Scientist: A proline in a loop beside the target's strands stands out at this site. The target is LptE, an LPS-assembly lipoprotein from Lentisphaerota, and the binder is a nanobody, with each chain numbered sequentially rather than by an antibody scheme.

The target sequence is MKNIFAKSSFLLIASITFLFTGCGYHMGSLMHPQIKTIAIAPVTNNTMEYNLSAYMRQALSEEFCRDASLKVKSQEQADCILYCKVTKVKNTSTGMEDSTDNEITYRPAEWSIELTVEFTVVIPGRPEPLITTREVTQAATYQVMNDQVTARTNGLKQACRSVSEDVVEFTTEAW

The starting nanobody is QVQLQESGGGLVQPGGSLRLSCAASGTIVSKTDMGWYRQAPGKERELVASILTFDVKLYAESVEGRFTISRDNVKNTLYLQMNSLKPEDTAMYYCRDENRESWGQGTQVTVSS

Co-folded model of the target and the binder:
Amino acid sequence: MKNIFAKSSFLLIASITFLFTGCGYHMGSLMHPQIKTIAIAPVTNNTMEYNLSAYMRQALSEEFCRDASLKVKSQEQADCILYCKVTKVKNTSTGMEDSTDNEITYRPAEWSIELTVEFTVVIPGRPEPLITTREVTQAATYQVMNDQVTARTNGLKQACRSVSEDVVEFTTEAW
Amino acid sequence: QVQLQESGGGLVQPGGSLRLSCAASGTIVSKTDMGWYRQAPGKERELVASILTFDVKLYAESVEGRFTISRDNVKNTLYLQMNSLKPEDTAMYYCRDENRESWGQGTQVTVSS
């Protein structure tokens, strides 16, 4: 029965094709609620830095807008929620001036401010987070000229932007 | 090494309640993501509840409103309060440190008439 054997082979190939298509579509098992919007929960600050939560939230919001993959919405309207916690701020001198002819005078002229955050992204109503809690560390440098407070504040804001770039990148890459 | 020891399982009638405990050592339950999993005979292990370092609590749809995950930072212990138990909840229950990927030994929960 030649026709029976040929029909079985055709059906088998067609079934395999559908399975591969289904498997590719089932990669879209990330098609639990379509993720188009994100909320940024109030940023937790576990450091002694004043205003860091506000700097971090502003940096995150700006970076999500710049990336444009997800619209920022309220927690009540968003498809997923980003939780972010600042866990560490480290200030380190990275440049010294010792060019005085008469003595070696160490005067910090350049500083590095290193910021560490933890973040997670959750989908309301699901037991597993979209992104398991991850840690990101980034640094910014600043120069101390006349006003150390202003220079350090600008360095801290830049570190927040750098960390936010990583957070948004991980969030939008769909893990 | 992370060590996780579950307790509090047992036999209970439908509609009853149990509280599972997971005593932890080698990890701090408030500083890691923790989860409760269950495995019924012949089925895959499934996540039923998780608590993140942000104190965000997440639940499977099948247990939402009936189960409550919590932790006691003084005792370094994770809890699962299970109310309105159903025969479908019969399984071996495991706690897990999600960041260290460490499992407990499990505690049996049996819900039958």

How do they meet?

Colleague: The structures and binding effects are all computed, and would need experiments to confirm them. That proline is the target's Pro127. The binder's Leu47, Leu58 and Ala60 rest against it, and Ser50 hydrogen-bonds to its backbone. Also in CDR2, Leu52, Phe54 and Val56 lie against the target's strands, while Asp33 in CDR1 hydrogen-bonds to the side chain and backbone of the target's Thr133.

Scientist: Tell me whether changing the binder's phenylalanine 54 to glycine leaves binding better or worse than in the starting design.

Colleague: Far worse, by prediction. Phe54 covers a strand patch made of the target's Tyr83, Cys84, Lys85, Glu118, Phe119 and Thr120. With glycine, the binder has no reliable placement. Removing the side chain probably leaves that patch bare and loosens CDR2.

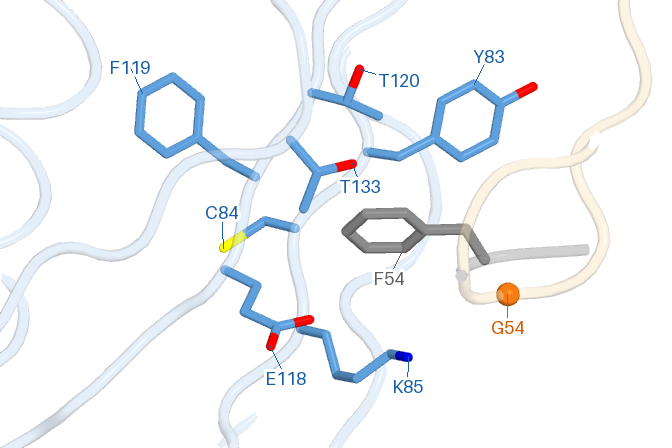
Phenylalanine 54 to glycine, overlaid on the earlier pose near Tyr83, Lys85 and Glu118, with the old side chain gray, the new residue orange and target residues blue. The close-ups each come from a single predicted structure, whose polar contacts are dashed; the description keeps to bonds found in a majority of the models.

Scientist: What verdict would you give phenylalanine 54 to leucine?

Colleague: Favourable; predicted binding goes up. Leucine keeps the ring's contacts and also reaches the target's Thr133. The patch seems to need hydrophobic bulk without requiring an aromatic ring, and a smaller, branched side chain may settle in more easily. This mutant becomes the running best.

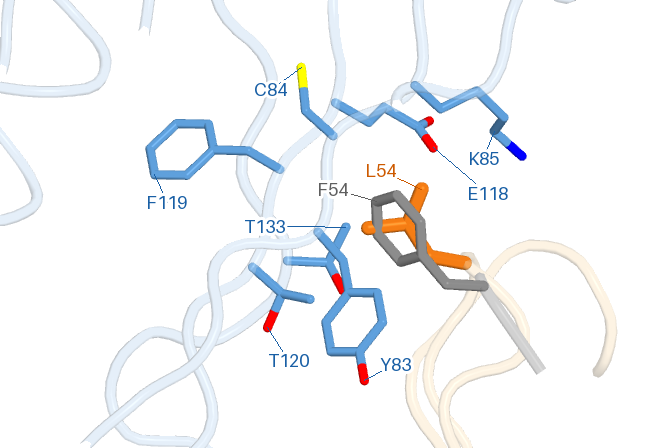
Phenylalanine 54 to leucine, with the target's Tyr83, Lys85, Glu118 and Thr133.

Scientist: Is the leucine 52 to glutamine mutant predicted to be the better binder?

Colleague: No, predicted much worse. The binder's Leu52 spans the target's Thr120, in a strand, and Pro129, in the loop. Glutamine keeps only Pro129. Its polar amide is probably a poor substitute for leucine's hydrocarbon tip between those surfaces.

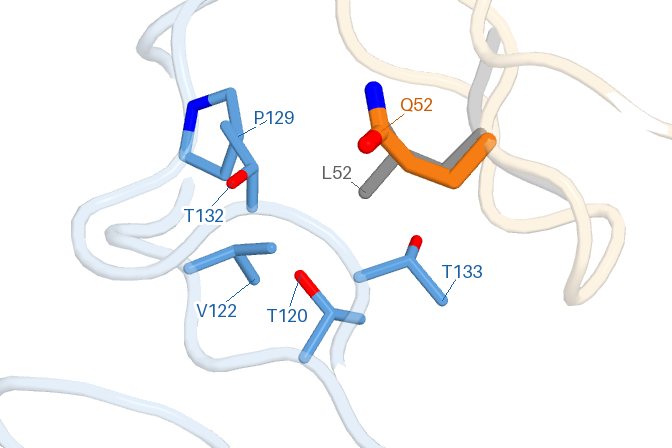
Leucine 52 to glutamine, with the target's Thr120, Val122 and Pro129.

Scientist: Do threonine 32 to serine and asparagine 99 to histidine together leave binding better or worse?

Colleague: Better, as modelled. Position 32, in CDR1, has no lasting contact with the target either way. In CDR3, Asn99 has none either, but His99 grazes the target's Thr132 and Thr133. The ring may extend the interface a little, though neither mutation appears alone, so the credit can't be divided. Both join Leu54 in the running best.

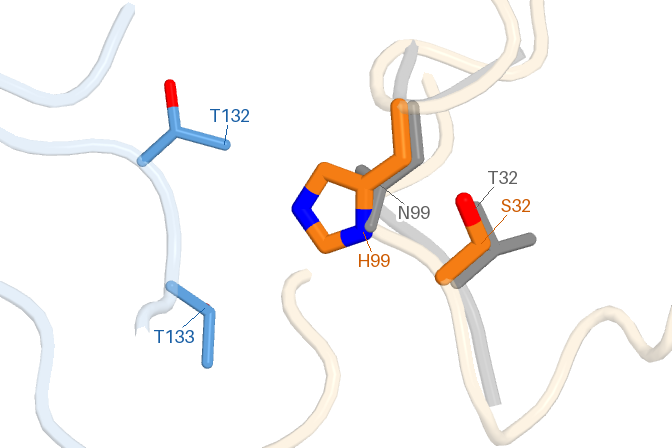
Threonine 32 to serine and asparagine 99 to histidine, with the target's Thr132 and Thr133.

Scientist: What is your verdict on aspartate 33 to isoleucine with leucine 52 to isoleucine?

Colleague: Very unfavourable; expected binding drops sharply. No dependable pose emerges. Isoleucine's side chain cannot replace the hydrogen bonds from Asp33 to the target's Thr133, and the second mutation reshapes the residue lying on Thr120 and Pro129. Either could be responsible.

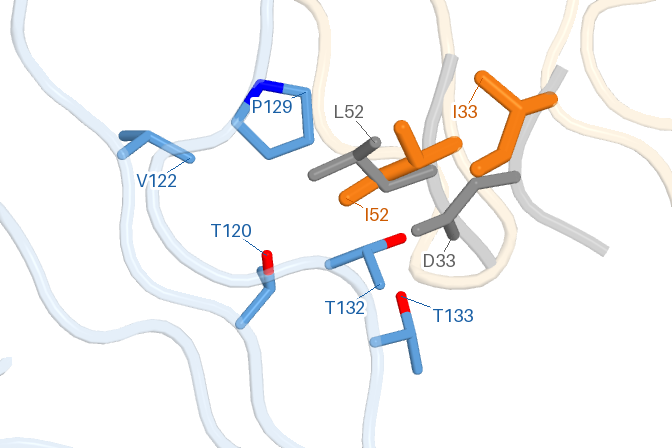
Aspartate 33 to isoleucine and leucine 52 to isoleucine, with the target's Thr120, Pro129 and Thr133.

Scientist: Is leucine 52 to isoleucine alone predicted to improve on the running best?

Colleague: No, predicted far worse. Ile52 holds the target's Thr120 but loses Pro129, and the binder's Leu54 slips off Thr133. Isoleucine is about as hydrophobic as leucine but branches closer to the backbone, so shape seems to matter: like glutamine, it keeps just one side of the bridge. Since this mutation is so costly alone, the previous pair says little about Asp33.

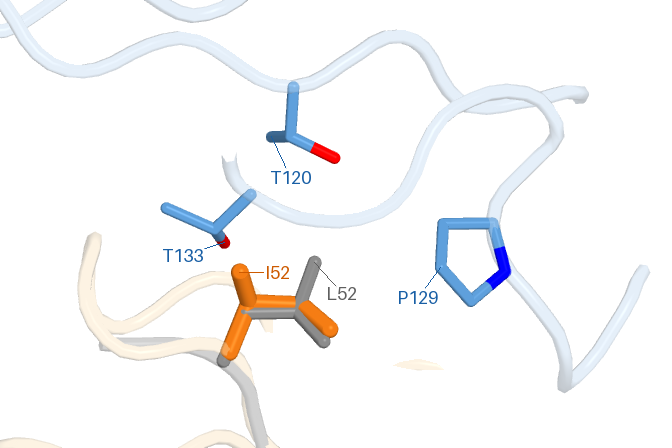
Leucine 52 to isoleucine, with the earlier binder overlaid on the new pose beside the target's Thr120, Pro129 and Thr133.

Scientist: Tell me whether serine 50 to isoleucine helps or hurts.

Colleague: It is predicted to hurt badly. Ser50 hydrogen-bonds to the backbone of the target's Pro127, whereas isoleucine only brushes that residue, and the binder's Ala60 loses its contact with it too. A new hydrogen bond from the binder's Thr53 backbone to the target's Lys85 doesn't compensate. The larger, nonpolar side chain probably displaces the loop it once held.

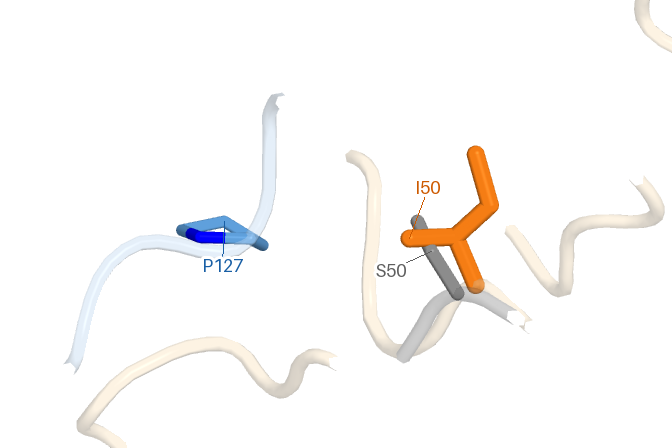
Serine 50 to isoleucine, beside the target's Pro127.

Scientist: How would you judge tyrosine 59 to aspartate?

Colleague: Unfavourable; computed binding goes down. The binder's Tyr59, in CDR2, only skims the target's Gly125, Arg126 and Pro127, and aspartate does the same, so the contacts don't explain the loss.

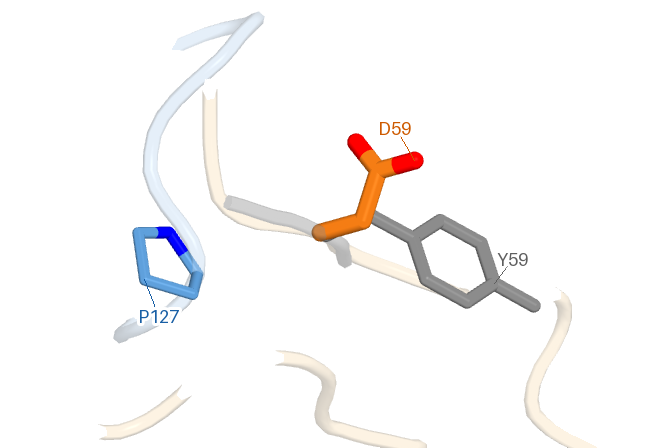
Tyrosine 59 to aspartate, near the target's Pro127.

Scientist: Is the leucine 58 to lysine mutant expected to bind better?

Colleague: No, it is expected to be much worse. The binder's Leu58 nestles against the target's Val122, Pro127 and Pro129, and with lysine the complex has no settled arrangement. Those nonpolar side chains suit a compact hydrocarbon and likely offer little to a long, charged one.

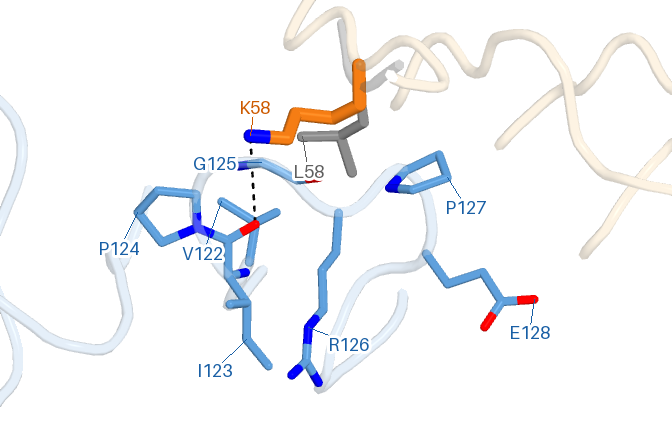
Leucine 58 to lysine, with the target's Val122, Arg126, Pro127 and Glu128.

Scientist: Does tyrosine 59 to glutamate leave binding better or worse than the running best?

Colleague: Worse, in the prediction. Glutamate makes the same glancing contacts with the target's Gly125, Arg126 and Pro127, so again they give no explanation. Neither acid profits from having Arg126 nearby. Perhaps the tyrosine ring supports the nanobody's own structure, or negative charge is unwelcome here.

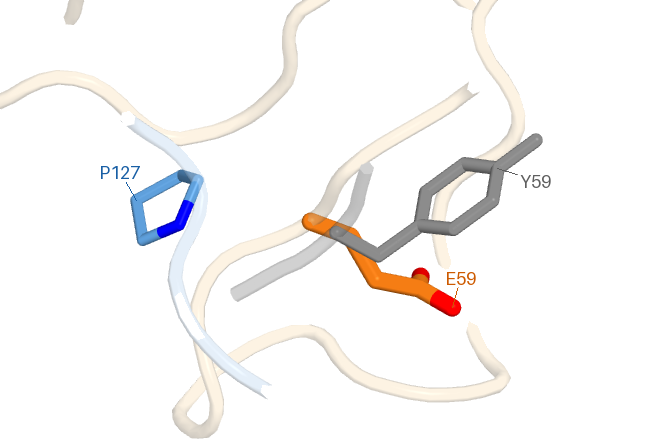
Tyrosine 59 to glutamate, near the target's Pro127.

Scientist: What verdict goes to leucine 58 to tyrosine with tyrosine 59 to arginine?

Colleague: Strongly unfavourable; predicted binding falls a long way. The binder finds no convincing position. Tyrosine may crowd the target's Val122, Pro127 and Pro129, where leucine fits, while arginine brings positive charge near the target's Arg126. This mutant can't separate the two effects.

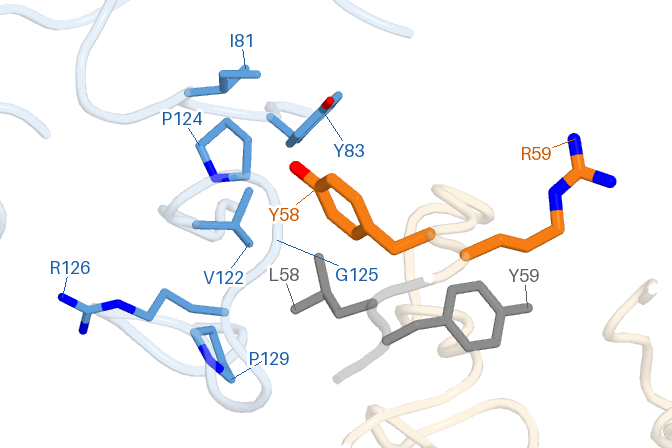
Leucine 58 to tyrosine and tyrosine 59 to arginine, with the target's Val122, Arg126 and Pro129.

Scientist: Is a mutant with leucine 54 to tyrosine and histidine 99 to aspartate predicted to be the better binder?

Colleague: No, far worse by prediction, and its pose is uncertain. Tyrosine puts a ring and a hydroxyl where Leu54 covers the strand patch, and aspartate replaces the histidine beside the target's Thr132 and Thr133 with a short acid. Phenylalanine sits on that patch in the starting design, so a ring alone is unlikely to explain it. The hydroxyl, the charge or both might.

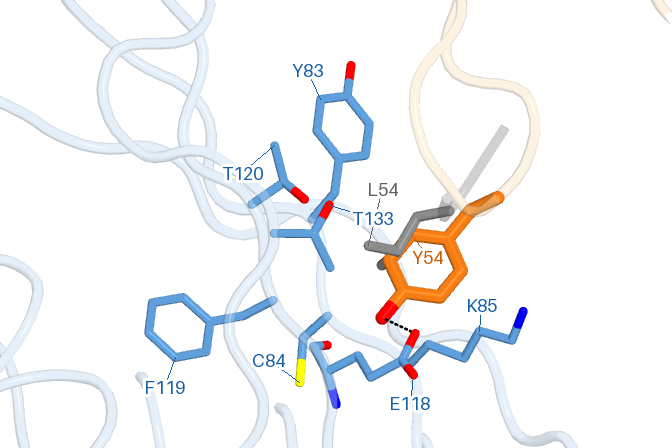
Leucine 54 to tyrosine, with the target's Tyr83, Lys85, Glu118 and Thr133.

Scientist: Tell me whether leucine 58 to tyrosine by itself is better or worse.

Colleague: Much worse, as modelled. Leucine's fit against the target's Val122, Pro127 and Pro129 gives way to no trustworthy pose, probably because the rigid ring is too large. This mutation could account for the loss in the earlier pair, which leaves the effect of Arg59 unknown.

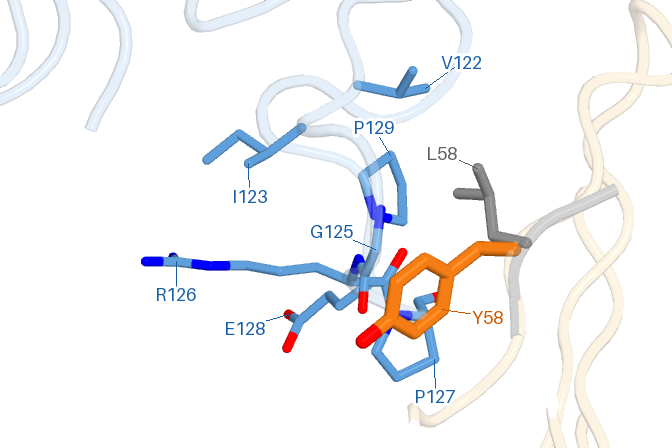
Leucine 58 to tyrosine, overlaid on the earlier pose with the target's Val122, Pro127 and Pro129.

Scientist: What verdict would you give serine 50 to valine?

Colleague: Unfavourable; expected binding drops steeply. As with isoleucine, the hydrogen bond to the target's Pro127 gives way to a faint touch, and the binder's Ala60 comes off that proline. Even a modest branched side chain seems unable to stand in for serine's small hydroxyl.

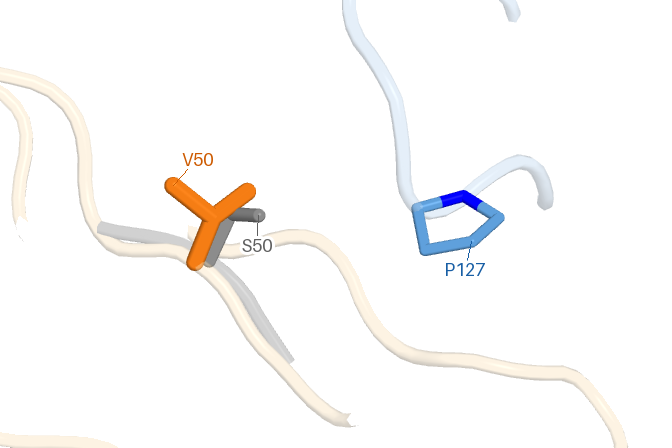
Serine 50 to valine, beside the target's Pro127.

Scientist: Is serine 50 to tyrosine predicted to do better than the running best?

Colleague: No, predicted far worse, with no well-defined complex. Tyrosine has a hydroxyl, but at the far end of a ring, presumably out of position for the backbone of the target's Pro127. All these replacements suggest that position 50 needs a small hydrogen-bond donor.

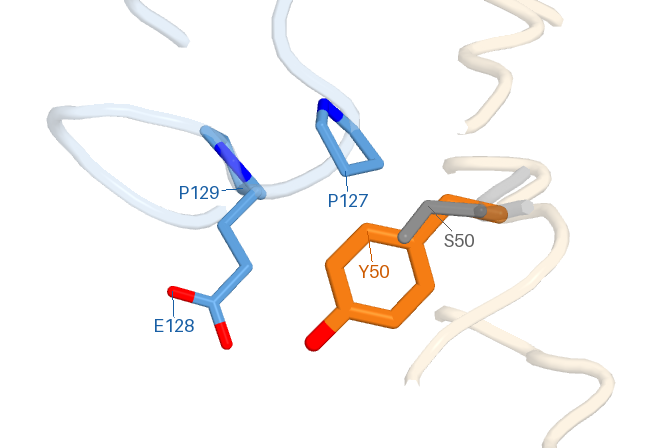
Serine 50 to tyrosine, with the target's Pro127, Glu128 and Pro129.

Scientist: Do leucine 52 to valine and leucine 54 to arginine leave binding better or worse?

Colleague: Far worse, by computation, and the binder's placement becomes unreliable. Valine may be too short to span the target's Thr120 and Pro129. Arginine puts a long, charged side chain on the strand patch, which holds Lys85 as well as Glu118. Both are plausible costs, but neither is isolated.

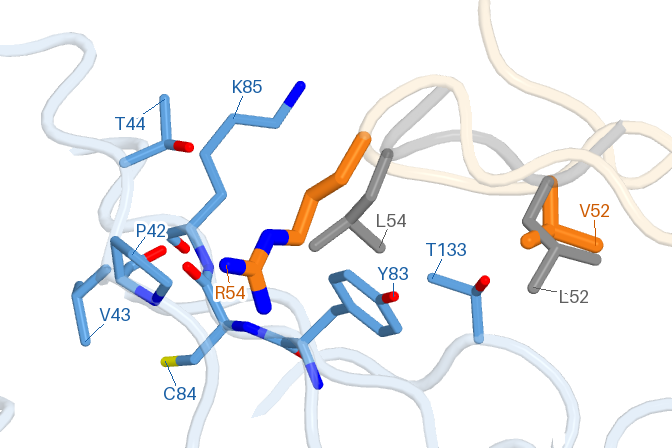
Leucine 52 to valine and leucine 54 to arginine, overlaid on the earlier pose with the target's Tyr83, Lys85 and Thr133.

Scientist: How would you rate threonine 53 to valine?

Colleague: Favourable; predicted binding rises. The binder's Thr53, in CDR2, makes only marginal contact with the target's Lys85, Glu118 and Thr133. Valine sits properly against Thr133, as does the binder's His99 now, while Leu54 gives up that contact. Swapping a hydroxyl for a methyl keeps the shape and probably suits the nonpolar side of the target's threonine. This mutant becomes the running best.

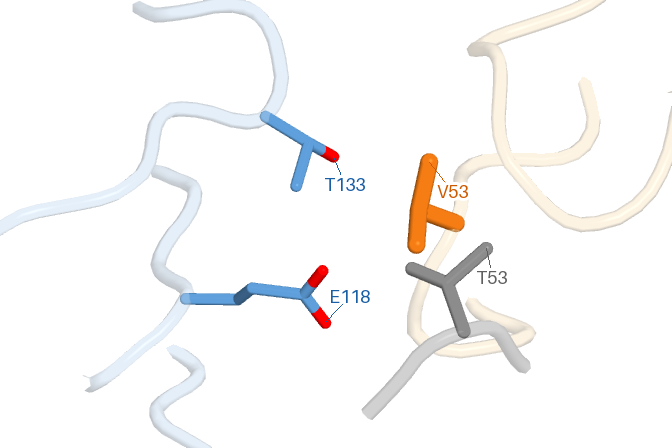
Threonine 53 to valine, with the target's Glu118 and Thr133.

Scientist: Is the leucine 58 to aspartate mutant predicted to be the better binder?

Colleague: No, predicted much worse, without a credible pose. A short acid would leave the target's Val122, Pro127 and Pro129 poorly covered and be costly to strip of water. With either charge and a large ring all faring badly, the spot seems to favor leucine's size and nonpolar character.

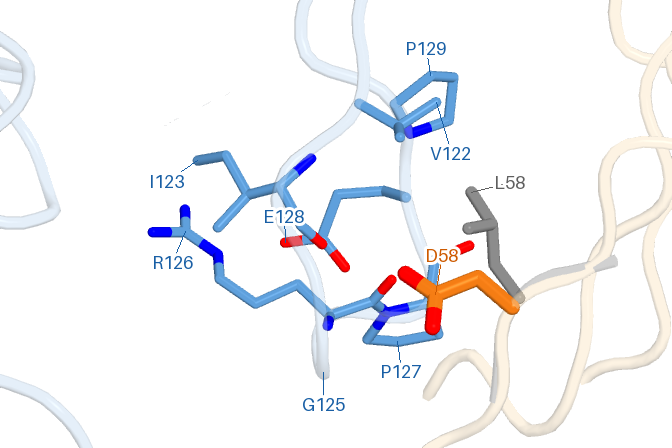
Leucine 58 to aspartate, overlaid on the earlier pose with the target's Val122, Pro127 and Pro129.

Scientist: Which design comes out best overall?

Colleague: The one carrying threonine 32 to serine, threonine 53 to valine, phenylalanine 54 to leucine and asparagine 99 to histidine. It is predicted to bind far better than the start, with a confidently modelled interface in which His99 also hydrogen-bonds to the backbone of the target's Thr133.

Its sequence is QVQLQESGGGLVQPGGSLRLSCAASGTIVSKSDMGWYRQAPGKERELVASILVLDVKLYAESVEGRFTISRDNVKNTLYLQMNSLKPEDTAMYYCRDEHRESWGQGTQVTVSS

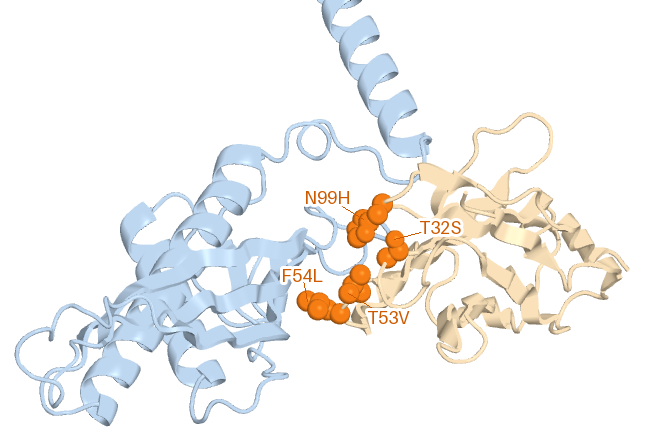
The whole final complex, with the target pale blue, the binder pale orange and the side chains that differ from the start as orange spheres.

Scientist: So what does this target want from a binder?

Colleague: The predictions favor closely fitted aliphatic side chains in CDR2: Leu52 across the target's Thr120 and Pro129, Leu54 on the strand patch around Tyr83, and Leu58 against Val122, Pro127 and Pro129. They favor a small donor, Ser50, for the backbone of Pro127, with the binder's Leu47 and Ala60 alongside. Around the target's Thr133 they favor nonpolar Val53, accompanied by hydrogen bonds from Asp33 and His99, whose individual contributions remain untested.

They argue against larger side chains at binder position 50, glutamine or even isoleucine at 52, glycine at 54, charge or tyrosine at 58, and acids in place of Tyr59.